# Fitting an antibody to the loops of a phage helix-turn-helix protein

How do you grip a surface made mostly of loops? This site, on a helix-turn-helix DNA-binding domain protein from an unclassified Caudoviricetes phage, mixes exposed backbone, small hydrophobic patches and acidic side chains. An antibody has to cover the greasy parts without leaving polar groups stranded, away from water and without a partner.

Here is the target: MTMKSEIIDAIKRSGGAPMTSDEIIEQVHQQSGISWKRSSIRKALGTLVTNGQVVNLCRDPETGVHVTSPCTYGAAS

Here is our starting antibody Fv, heavy and light: VH: EVQLVESGGGLVQPGGSLRLSCAASGFTFDNYLMHWVRKAPGKGLEWVARIHPYNGATRYADSVKGRFTISADTSKNTAYLQMNSLRAEDTAVYYCSRDGERPPYTIAYWGQGTLVTVSS VL: DIQMTQSPSSLSASVGDRVTITCRASQDGVILVAWYQEKPGKAPKLLIYSNIKLQSGVPSRFSGSRSGTDFTLTISSLQPEDFATYYCQQGYLTPYTFGQGTKVEIK

Predicted structure:
């Protein structure tokens, strides 16, 4: 299992509800049993956002305006 | 307590105009997206427009683009829907609504609605 | 534009029945789905937001779920006050789109 696959599984395990990066980190550690560095999980999450597999909800997709804090993330599919 | 009160509905002839108002209270008006949603007789819900009151950014459904204008007056905590070139299919109850807080993009609070009837 | 195809369009059920309503998004990228209850002469009421989260004051017999592009509202044991029309709605990219509604009627 890859770190990226664990991140996607964590978000989907929430029933698809958006999660903060801290919530994702906690869930990934719990479900995988692997204590990856928090910074590594955040970097992988960023890559998943860039690749379109995860959506960052803190910015309005049409205006770019920051609309919430902290950022939350949802699975694209 | 969040309260949204619509007004300005009524009977109008095709081609006519109406302006709807939504008086808002119980929250910091500038902080939330405001929406208009309508329900035509015998039909489902249709999102019409939204505005971000702080920066004035707007979005519209294709069915109303060029005819309807959403606006907000932050000094009066009031959103507006200017409806021009009205058609029979615009007949509906129009709801003012406020977006959710976390996450945004949820129509969380609804007014009681105001009826617009477009008929000869 | 994203279409939300709701099924069934209507159903008949008895008090105590388990009721399931499904919305399917026309494409990937639908992330935030809400469910609304509408009764005649009243404004719609938010039941579920963020796919699964119960709005304050909504009974726990209501629940939501997501599997890919399929979103589901479930009423675990139907009550007399639950006879209404239900709508799903996606709310991230404009235009925000509602399902066509599901009318839940007394059998």
């Amino acid at each position: 299992m890859t770190m990226k696959s664990e991140i996607i599984d964590a978000i989907k395990r929430s029933g698809g509800a958006p999660m903060t990066s801290d919530e994702i980190i906690e869930q990934v550690h719990q479900q995988s049993g692997i204590s990856w560095k928090r910074s590594s999980i955040r970097k992988a999450l960023g890559t998943l956002v860039t690749n379109g597999q995860v959506v960052n909800l803190c910015r309005d997709p049409e205006t770019g305006v920051h609309v919430t804090s902290p950022c939350t993330y949802g699975a694209a599919s | 307590e969040v309260q949204l009160v619509e007004s300005g509905g009524g009977l109008v002839q095709p081609g006519g105009s109406l302006r709807l108002s939504c008086a808002a209270s119980g929250f910091t008006f500038d902080n939330y997206l405001m929406h208009w949603v309508r329900k035509a007789p015998g039909k489902g819900l249709e999102w019409v427009a939204r505005i971000h009151p702080y920066n004035g950014a707007t979005r519209y459904a294709d069915s109303v683009k060029g005819r309807f204008t959403i606006s907000a007056d932050t000094s009066k905590n009031t959103a507006y829907l200017q409806m021009n070139s009205l058609r029979a299919e615009d007949t509906a109850v129009y709801y003012c609504s406020r977006d959710g807080e976390r996450p945004p993009y949820t129509i969380a609070y609804w007014g009681q609605g105001t009826l617009v009837t477009v008929s000869s | 534009d994203i279409q939300m195809t709701q099924s069934p369009s209507s159903l008949s059920a008895s008090v105590g029945d388990r009721v399931t309503i499904t919305c399917r998004a026309s494409q990937d990228g639908v992330i935030l789905v809400a469910w609304y209850q509408e009764k005649p002469g009243k404004a719609p009421k938010l039941l579920i937001y963020s796919n699964i989260k119960l709005q304050s004051g909504v009974p726990s017999r209501f629940s939501g779920s997501r599997s890919g592009t399929d979103f589901t509202l479930t009423i675990s044991s139907l009550q007399p006050e639950d006879f209404a029309t239900y709508y799903c709605q996606q709310g991230y990219l404009t235009p925000y789109t509602f399902g066509q509604g599901t009318k839940v009627e007394i059998k």

We number sequentially along each chain, and antibody residues carry the label heavy or light. Nothing here is measured: the structures are predictions, and every verdict on binding comes from how a model scores the interface.

At the start, heavy Arg50 and Arg59 form salt bridges with target Asp60 and Glu62, respectively. Heavy CDR-H3 lies against target Val67, while the light chain reaches from target Gly15 and Pro18 across to Val55, Leu57 and Pro61.

Each variant is built on the best design so far and compared with it. Its mutations carry forward only if it scores higher.

## 1. Neighbours in CDR-L3

We begin with light Y92V and L93T, and the variant is predicted to bind far worse. Light Tyr92 originally covers target Val55, Leu57 and Pro61 and hydrogen-bonds to the Asn56 backbone, while light Leu93 also rests on Pro61. The shorter, beta-branched replacements may not reach this patch, but the model cannot place the variant reliably.

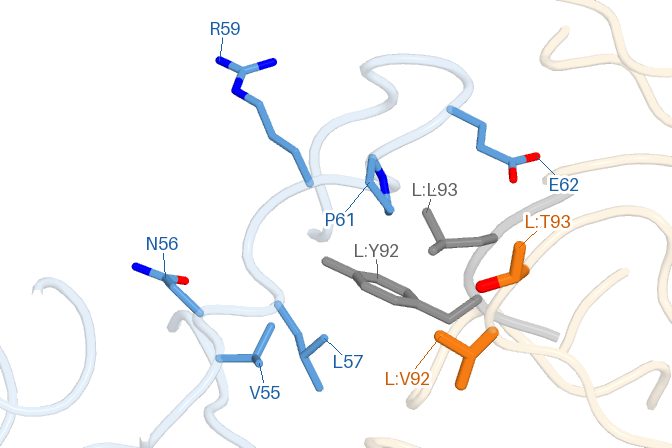
Light Y92V and L93T near target Val55, Leu57 and Pro61, with old side chains gray, new ones orange and target residues blue. Here and below, any dashes link polar atoms that lie close in one sampled model; the text goes by what most predictions agree on, which may be fewer bonds.

## 2. Smaller side chains in CDR-L3

Pair light Y92V with light T94S instead, and the result scores below the start. Light Thr94 packs and hydrogen-bonds against target Glu62; serine keeps the hydroxyl but lacks the methyl. Again no dependable structure emerges. The shared valine is a suspect, though it is never tested alone.

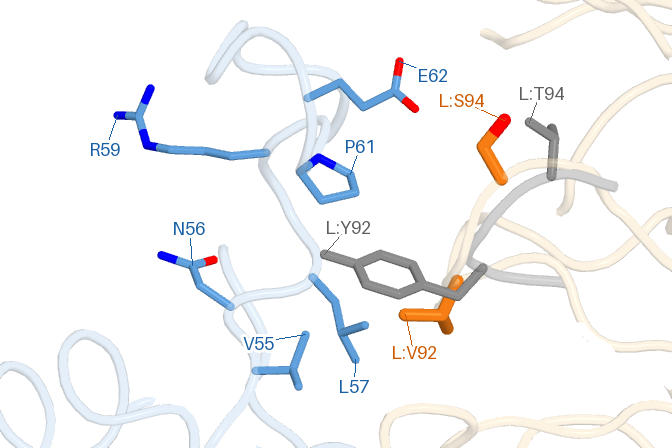
Light Y92V and T94S near target Leu57, Pro61 and Glu62.

## 3. CDR-H2 and CDR-L2

Heavy R59Y with light S50A leaves predicted binding about the same. Heavy Tyr59 gives up the salt bridge to target Glu62 but still packs and hydrogen-bonds there, which may compensate. Light position 50 only grazes target Ala17 and Pro18 either way. We stay with the starting design.

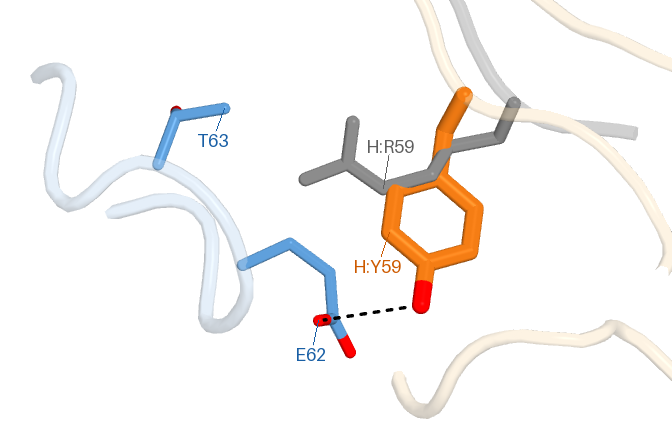
Heavy R59Y beside target Glu62 and Thr63.

## 4. CDR-H3 and CDR-L1

Next come heavy Y105F and light V30L, which together are predicted to bind better. Without the hydroxyl, heavy Phe105 loses a hydrogen bond to the target Asp60 backbone and packs on Asp60 and Pro61 instead of Val67. Where light Val30 merely brushed target Ala76, the longer leucine reaches Val55 and Gly74, and its backbone bonds to Ala76. Added hydrophobic coverage plausibly helps, and we keep both mutations.

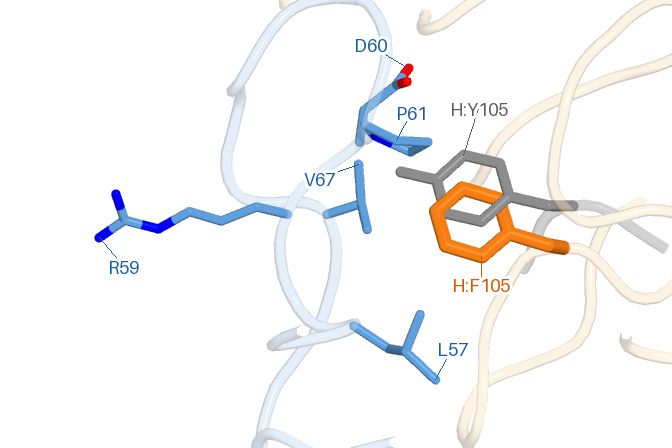
Heavy Y105F among target Asp60, Pro61 and Val67.

## 5. Charges across the light loops

With light G29D, K53R and Y92R, the variant scores below the best design so far. In CDR-L1, light Asp29 finds no lasting partner. In CDR-L2, light Arg53 gains packing on target Ala17 and a hydrogen bond to the Pro18 backbone. Light Arg92 still lies on target Leu57 and Pro61, but a charge beside that greasy patch may be costly.

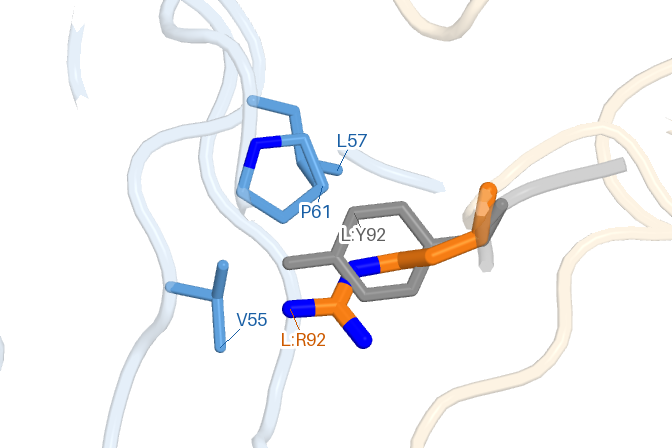
Light Y92R near target Val55, Leu57 and Pro61.

## 6. A charge reversal and two rings

Heavy R102E, light G29F and light S50P give far worse predicted binding. In CDR-H3, heavy Glu102 loses the arginine's packing on target Pro70 and Thr72. Light Phe29 gains contact with target Ala76 and Ser77, and light Pro50 shifts from Ala17 to Pro18, but light Leu30 comes off Gly74. Replacing a flexible glycine and adding a rigid proline may strain these loops.

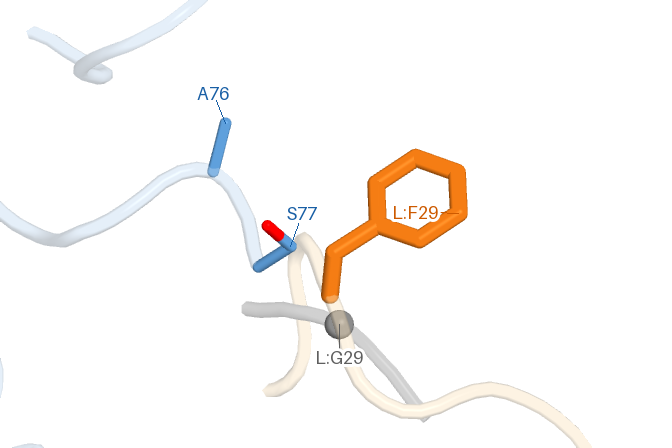
Light G29F beside target Ala76 and Ser77.

## 7. Polar side chains in the light loops

Now take light L30T, N51Q and Y92R: the variant scores far below the best design so far. Light Thr30 loses leucine's hold on target Val55, Gly74 and Ala76. Light Gln51, in CDR-L2, moves its hydrogen bond from the target Gly15 backbone to Gly16, and light Arg92 leaves Leu57 and Pro61 for Val55. Lost hydrophobic packing is a likely contributor.

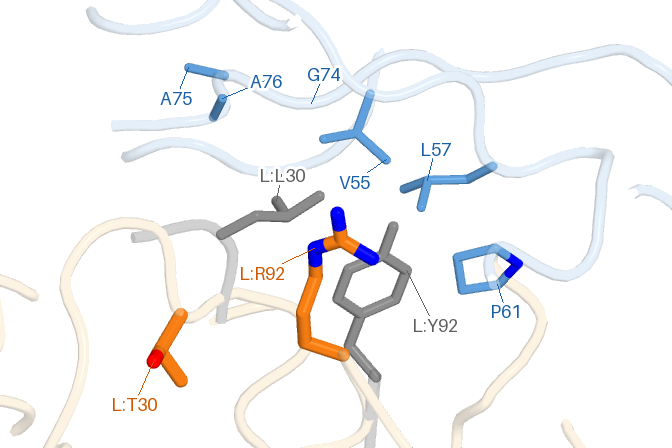
Light L30T and Y92R near target Val55, Leu57, Pro61 and Gly74.

## 8. Conservative swaps in CDR-H3

Heavy E101D and F105Y score about level with the best design so far. Heavy position 101 bonds to target Thr68 through its backbone, so shortening the side chain preserves that contact. Heavy Tyr105 hydrogen-bonds to the backbone of target Leu57 and Arg59 and packs on Leu57 and Pro61. Either ring seems acceptable, which hints that light Leu30 mattered in variant 4. Neither mutation is kept.

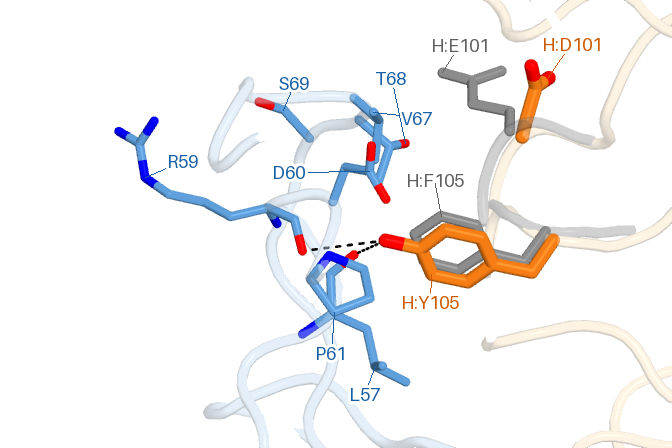
Heavy F105Y and E101D near target Leu57, Arg59, Pro61 and Thr68.

## 9. A serine and a proline

For heavy E101S with light N51P, the prediction is far worse binding. Heavy Ser101 trades the bond to target Thr68 for one to the Ser69 backbone. Light Pro51 has no hydrogen-bond donor and loses asparagine's link to target Gly15. The antibody also shifts, and heavy Arg50 loses its salt bridge with target Glu62, so the damage may spread beyond the mutated sites.

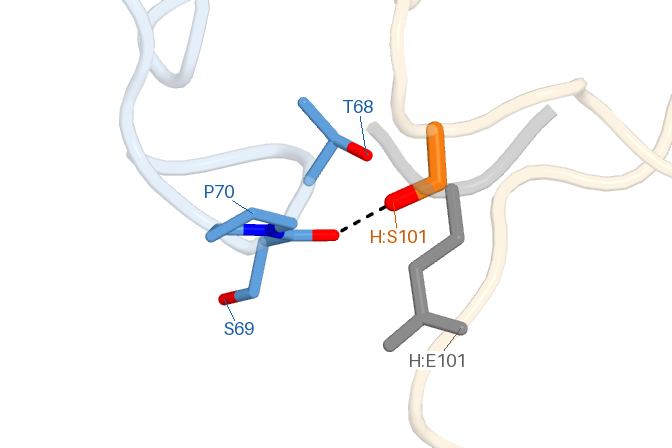
Heavy E101S beside target Thr68, Ser69 and Pro70.

## 10. Redistributing charge

Heavy A57D, R102D and P104K, together with light K53R, are predicted to bind better. In CDR-H2, heavy Asp57 packs on target Thr63 as alanine did. In CDR-H3, heavy Asp102 lets go of target Pro70 and Thr72, while heavy Lys104 keeps Val67 but not Thr68.

Light Arg53 offers the clearest gain. The lysine hardly reached the target, whereas the arginine bonds to the Pro18 backbone and forms a salt bridge with Glu23, on a helix. That bridge is not seen in variant 5, so context seems to matter. All four mutations carry forward, with the credit unresolved.

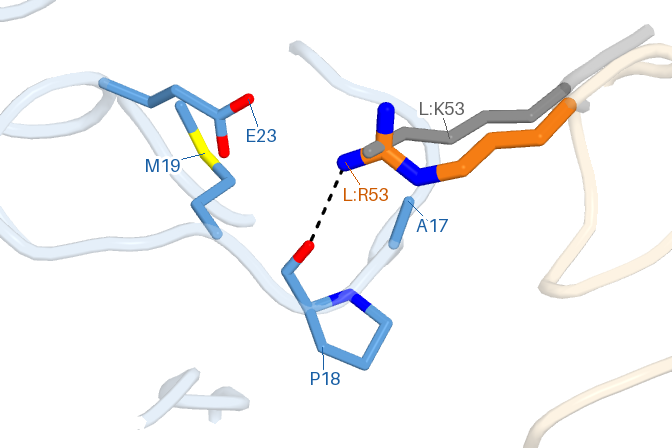
Light K53R near target Pro18 and Glu23.

## 11. Changes in three loops

We try heavy F105W with light S50G, N51L and T94K, and the variant scores far lower. Heavy Trp105 adds a bond to the target Leu57 backbone but leaves Pro61, while light Gly50 remains peripheral. Light Leu51 swaps the target Gly15 hydrogen bond for packing on Gly16. Light Lys94 replaces threonine's close fit to target Glu62 with a salt bridge. The complex rearranges, bringing heavy Asp57 near target Asp60, where like charges probably repel.

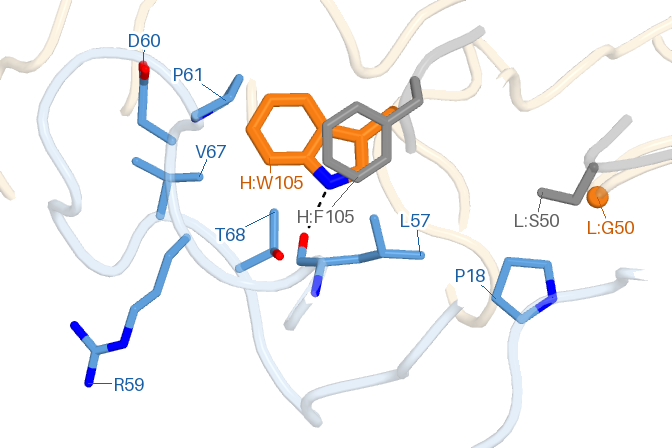
Heavy F105W and light S50G with target Pro18, Leu57, Asp60 and Val67.

## 12. Larger side chains in CDR-L1 and CDR-L2

Light L32R and N51F are predicted to bind worse. Light Arg32 abandons leucine's packing on target Pro18 to reach Leu57 and the backbone there and at Arg59. Light Phe51 touches target Gly16 but cannot replace the Gly15 hydrogen bond. As the antibody shifts, heavy-chain bonds to target Glu62 and Thr63 disappear, perhaps outweighing the new contacts.

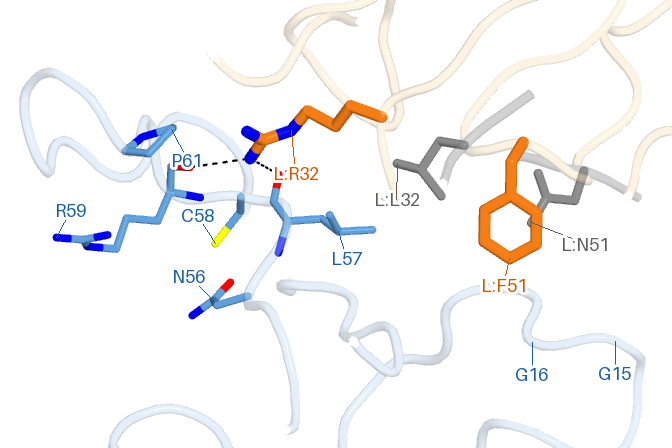
Light L32R and N51F near target Gly15, Gly16, Leu57 and Arg59.

## 13. Short and branched side chains

Combining heavy K104S with light G29T, L32A and Y92I scores far below the best design so far. Light Gly29 sits at the edge, but heavy Lys104 covers target Val67, light Leu32 covers Pro18, and light Tyr92 covers Leu57 and Pro61. Shrinking all three probably removes too much packing, although the predicted complex is too uncertain to tell.

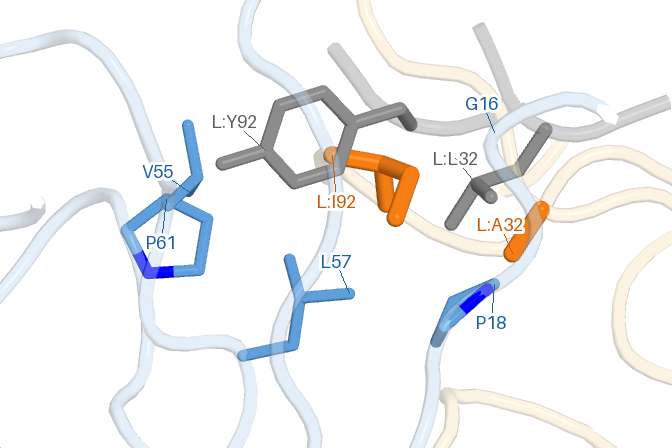
Light Y92I and L32A near target Pro18, Leu57 and Pro61.

## 14. One ring out, one ring in

The pair heavy F105V and light I52Y is predicted to bind far worse. Valine is unlikely to span target Leu57, Asp60, Pro61 and Val67 as heavy Phe105 does. In CDR-L2, tyrosine may crowd the spot where light Ile52 meets target Ser14 and Ala17. With no trustworthy structure, both explanations remain guesses.

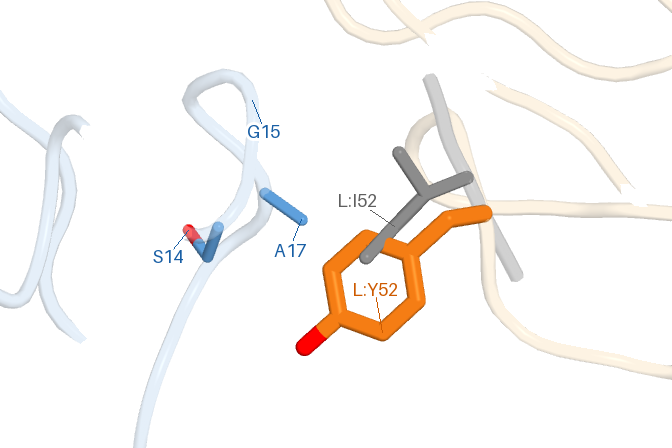
Light I52Y beside target Ser14, Gly15 and Ala17.

## 15. Moving histidines

Heavy H52L plus light G29H, Y92H and L93V scores far lower, and the model settles on no clear arrangement. Beforehand, heavy His52 in CDR-H2 rests on target Val65, light Gly29 skims the target's C-terminus, and light Tyr92 and Leu93 cover Leu57, Pro61 and Glu62. A polar histidine and a shorter valine may cover that stretch poorly.

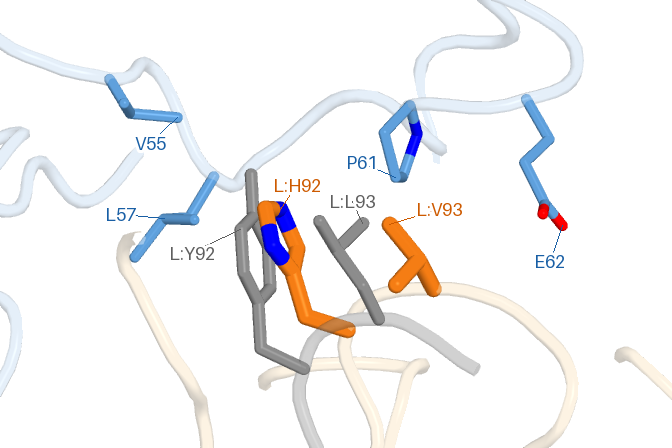
Light Y92H and L93V near target Leu57, Pro61 and Glu62.

## 16. Positions in CDR-H2 and CDR-H3

With heavy Y54G and G100R, the design is predicted to bind better. Neither position holds a steady contact with the target, before or after, so direct contacts do not explain it. Nearby, heavy Asp102 gains a hydrogen bond to the target Ser69 backbone, and heavy Lys104 pairs backbone to backbone with Val67. CDR-H3 may simply be better seated. We keep both mutations.

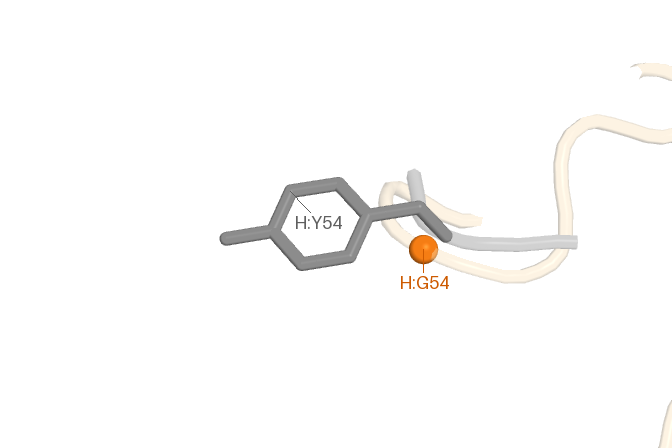
Heavy Y54G, with no target residue close enough to draw.

## 17. CDR-H1 and both CDR3 loops

Heavy L33H, heavy K104R and light Y92L score above the best design so far. Heavy Leu33 scarcely met target Asp60 and Thr63; histidine packs on the first and hydrogen-bonds to the second, suiting this polar loop. Heavy Arg104 preserves the contacts with target Val67. Light Leu92 still covers target Leu57 and Pro61, perhaps because it is nonpolar and branches farther out than valine or isoleucine. All three are kept, though none is tested alone.

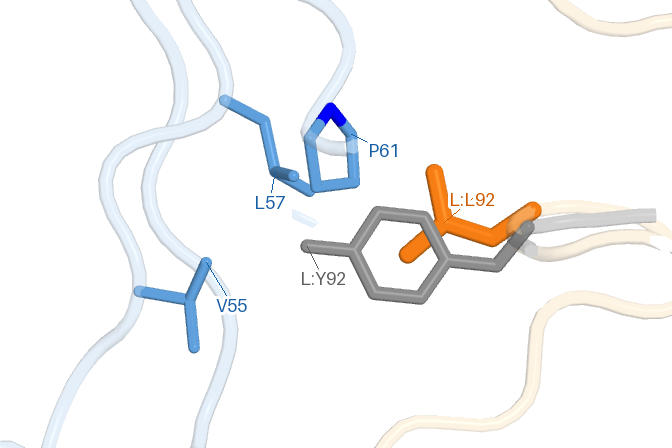
Light Y92L near target Val55, Leu57 and Pro61.

## 18. Around the acidic loop

Heavy R50Y and light L93K yield far worse predicted binding. In CDR-H2, heavy Arg50 bridges target Asp60 and Glu62, charge pairing that neutral tyrosine cannot supply. Lysine puts a charge where light Leu93 packs on target Pro61 and Glu62. Either could hurt, and no reliable structure separates them.

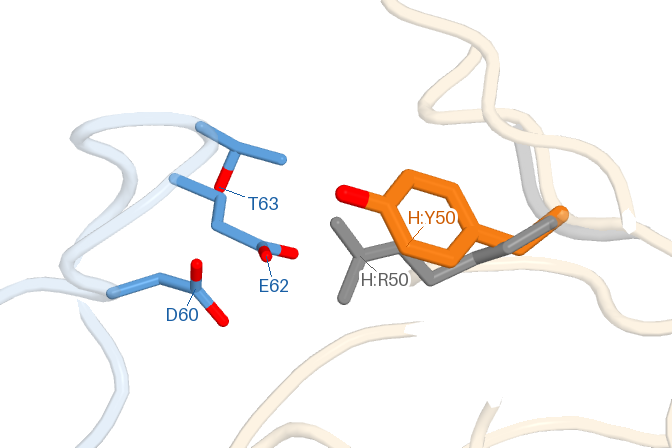
Heavy R50Y, laid onto the earlier design's pose, near target Asp60, Glu62 and Thr63.

## What this target wants

The best design overall is variant 17, predicted to bind far better than the start, with a confidently modelled interface. It carries heavy L33H, Y54G, A57D, G100R, R102D, P104R and Y105F, and light V30L, K53R and Y92L.

Here is its sequence: VH: EVQLVESGGGLVQPGGSLRLSCAASGFTFDNYHMHWVRKAPGKGLEWVARIHPGNGDTRYADSVKGRFTISADTSKNTAYLQMNSLRAEDTAVYYCSRDREDPRFTIAYWGQGTLVTVSS VL: DIQMTQSPSSLSASVGDRVTITCRASQDGLILVAWYQEKPGKAPKLLIYSNIRLQSGVPSRFSGSRSGTDFTLTISSLQPEDFATYYCQQGLLTPYTFGQGTKVEIK

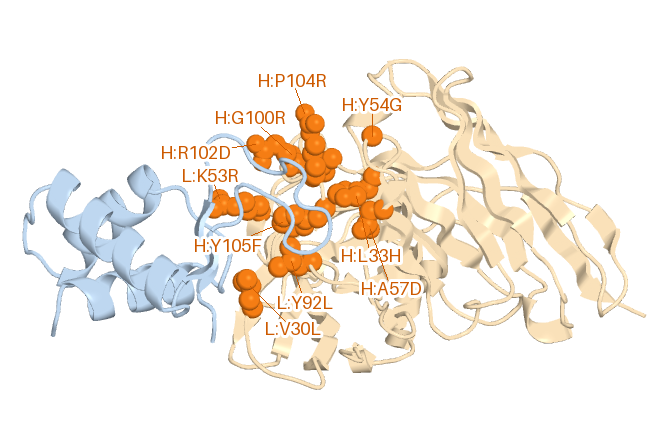
The whole final complex, with the target pale blue, the antibody pale orange and side chains that differ from the start as orange spheres.

Most mutations arrive in groups, so individual preferences are inferences. At the target's acidic loop, Asp60 to Thr63, the predictions favor a positive charge at heavy 50 and hydrogen-bonding partners at heavy His33, heavy Arg59 and light Thr94. Tyrosine appears tolerable at heavy 59.

On the hydrophobic patches, they favor leucines: light 30 on target Val55, light 32 on Pro18, and light 92 and 93 around Leu57 and Pro61. Heavy 105 suits phenylalanine or tyrosine, and heavy 104 a long side chain alongside target Val67. In CDR-L2, they favor light Asn51 against the target Gly15 backbone, a compact light Ile52, and light Arg53 reaching target Glu23.

The predictions argue against shortening or charging the side chains on those hydrophobic patches, and against replacing light Asn51 or Gly29, since every variant that does so scores lower. They also disfavor new contacts that come with a shift of the antibody and loosen its hold on the acidic loop.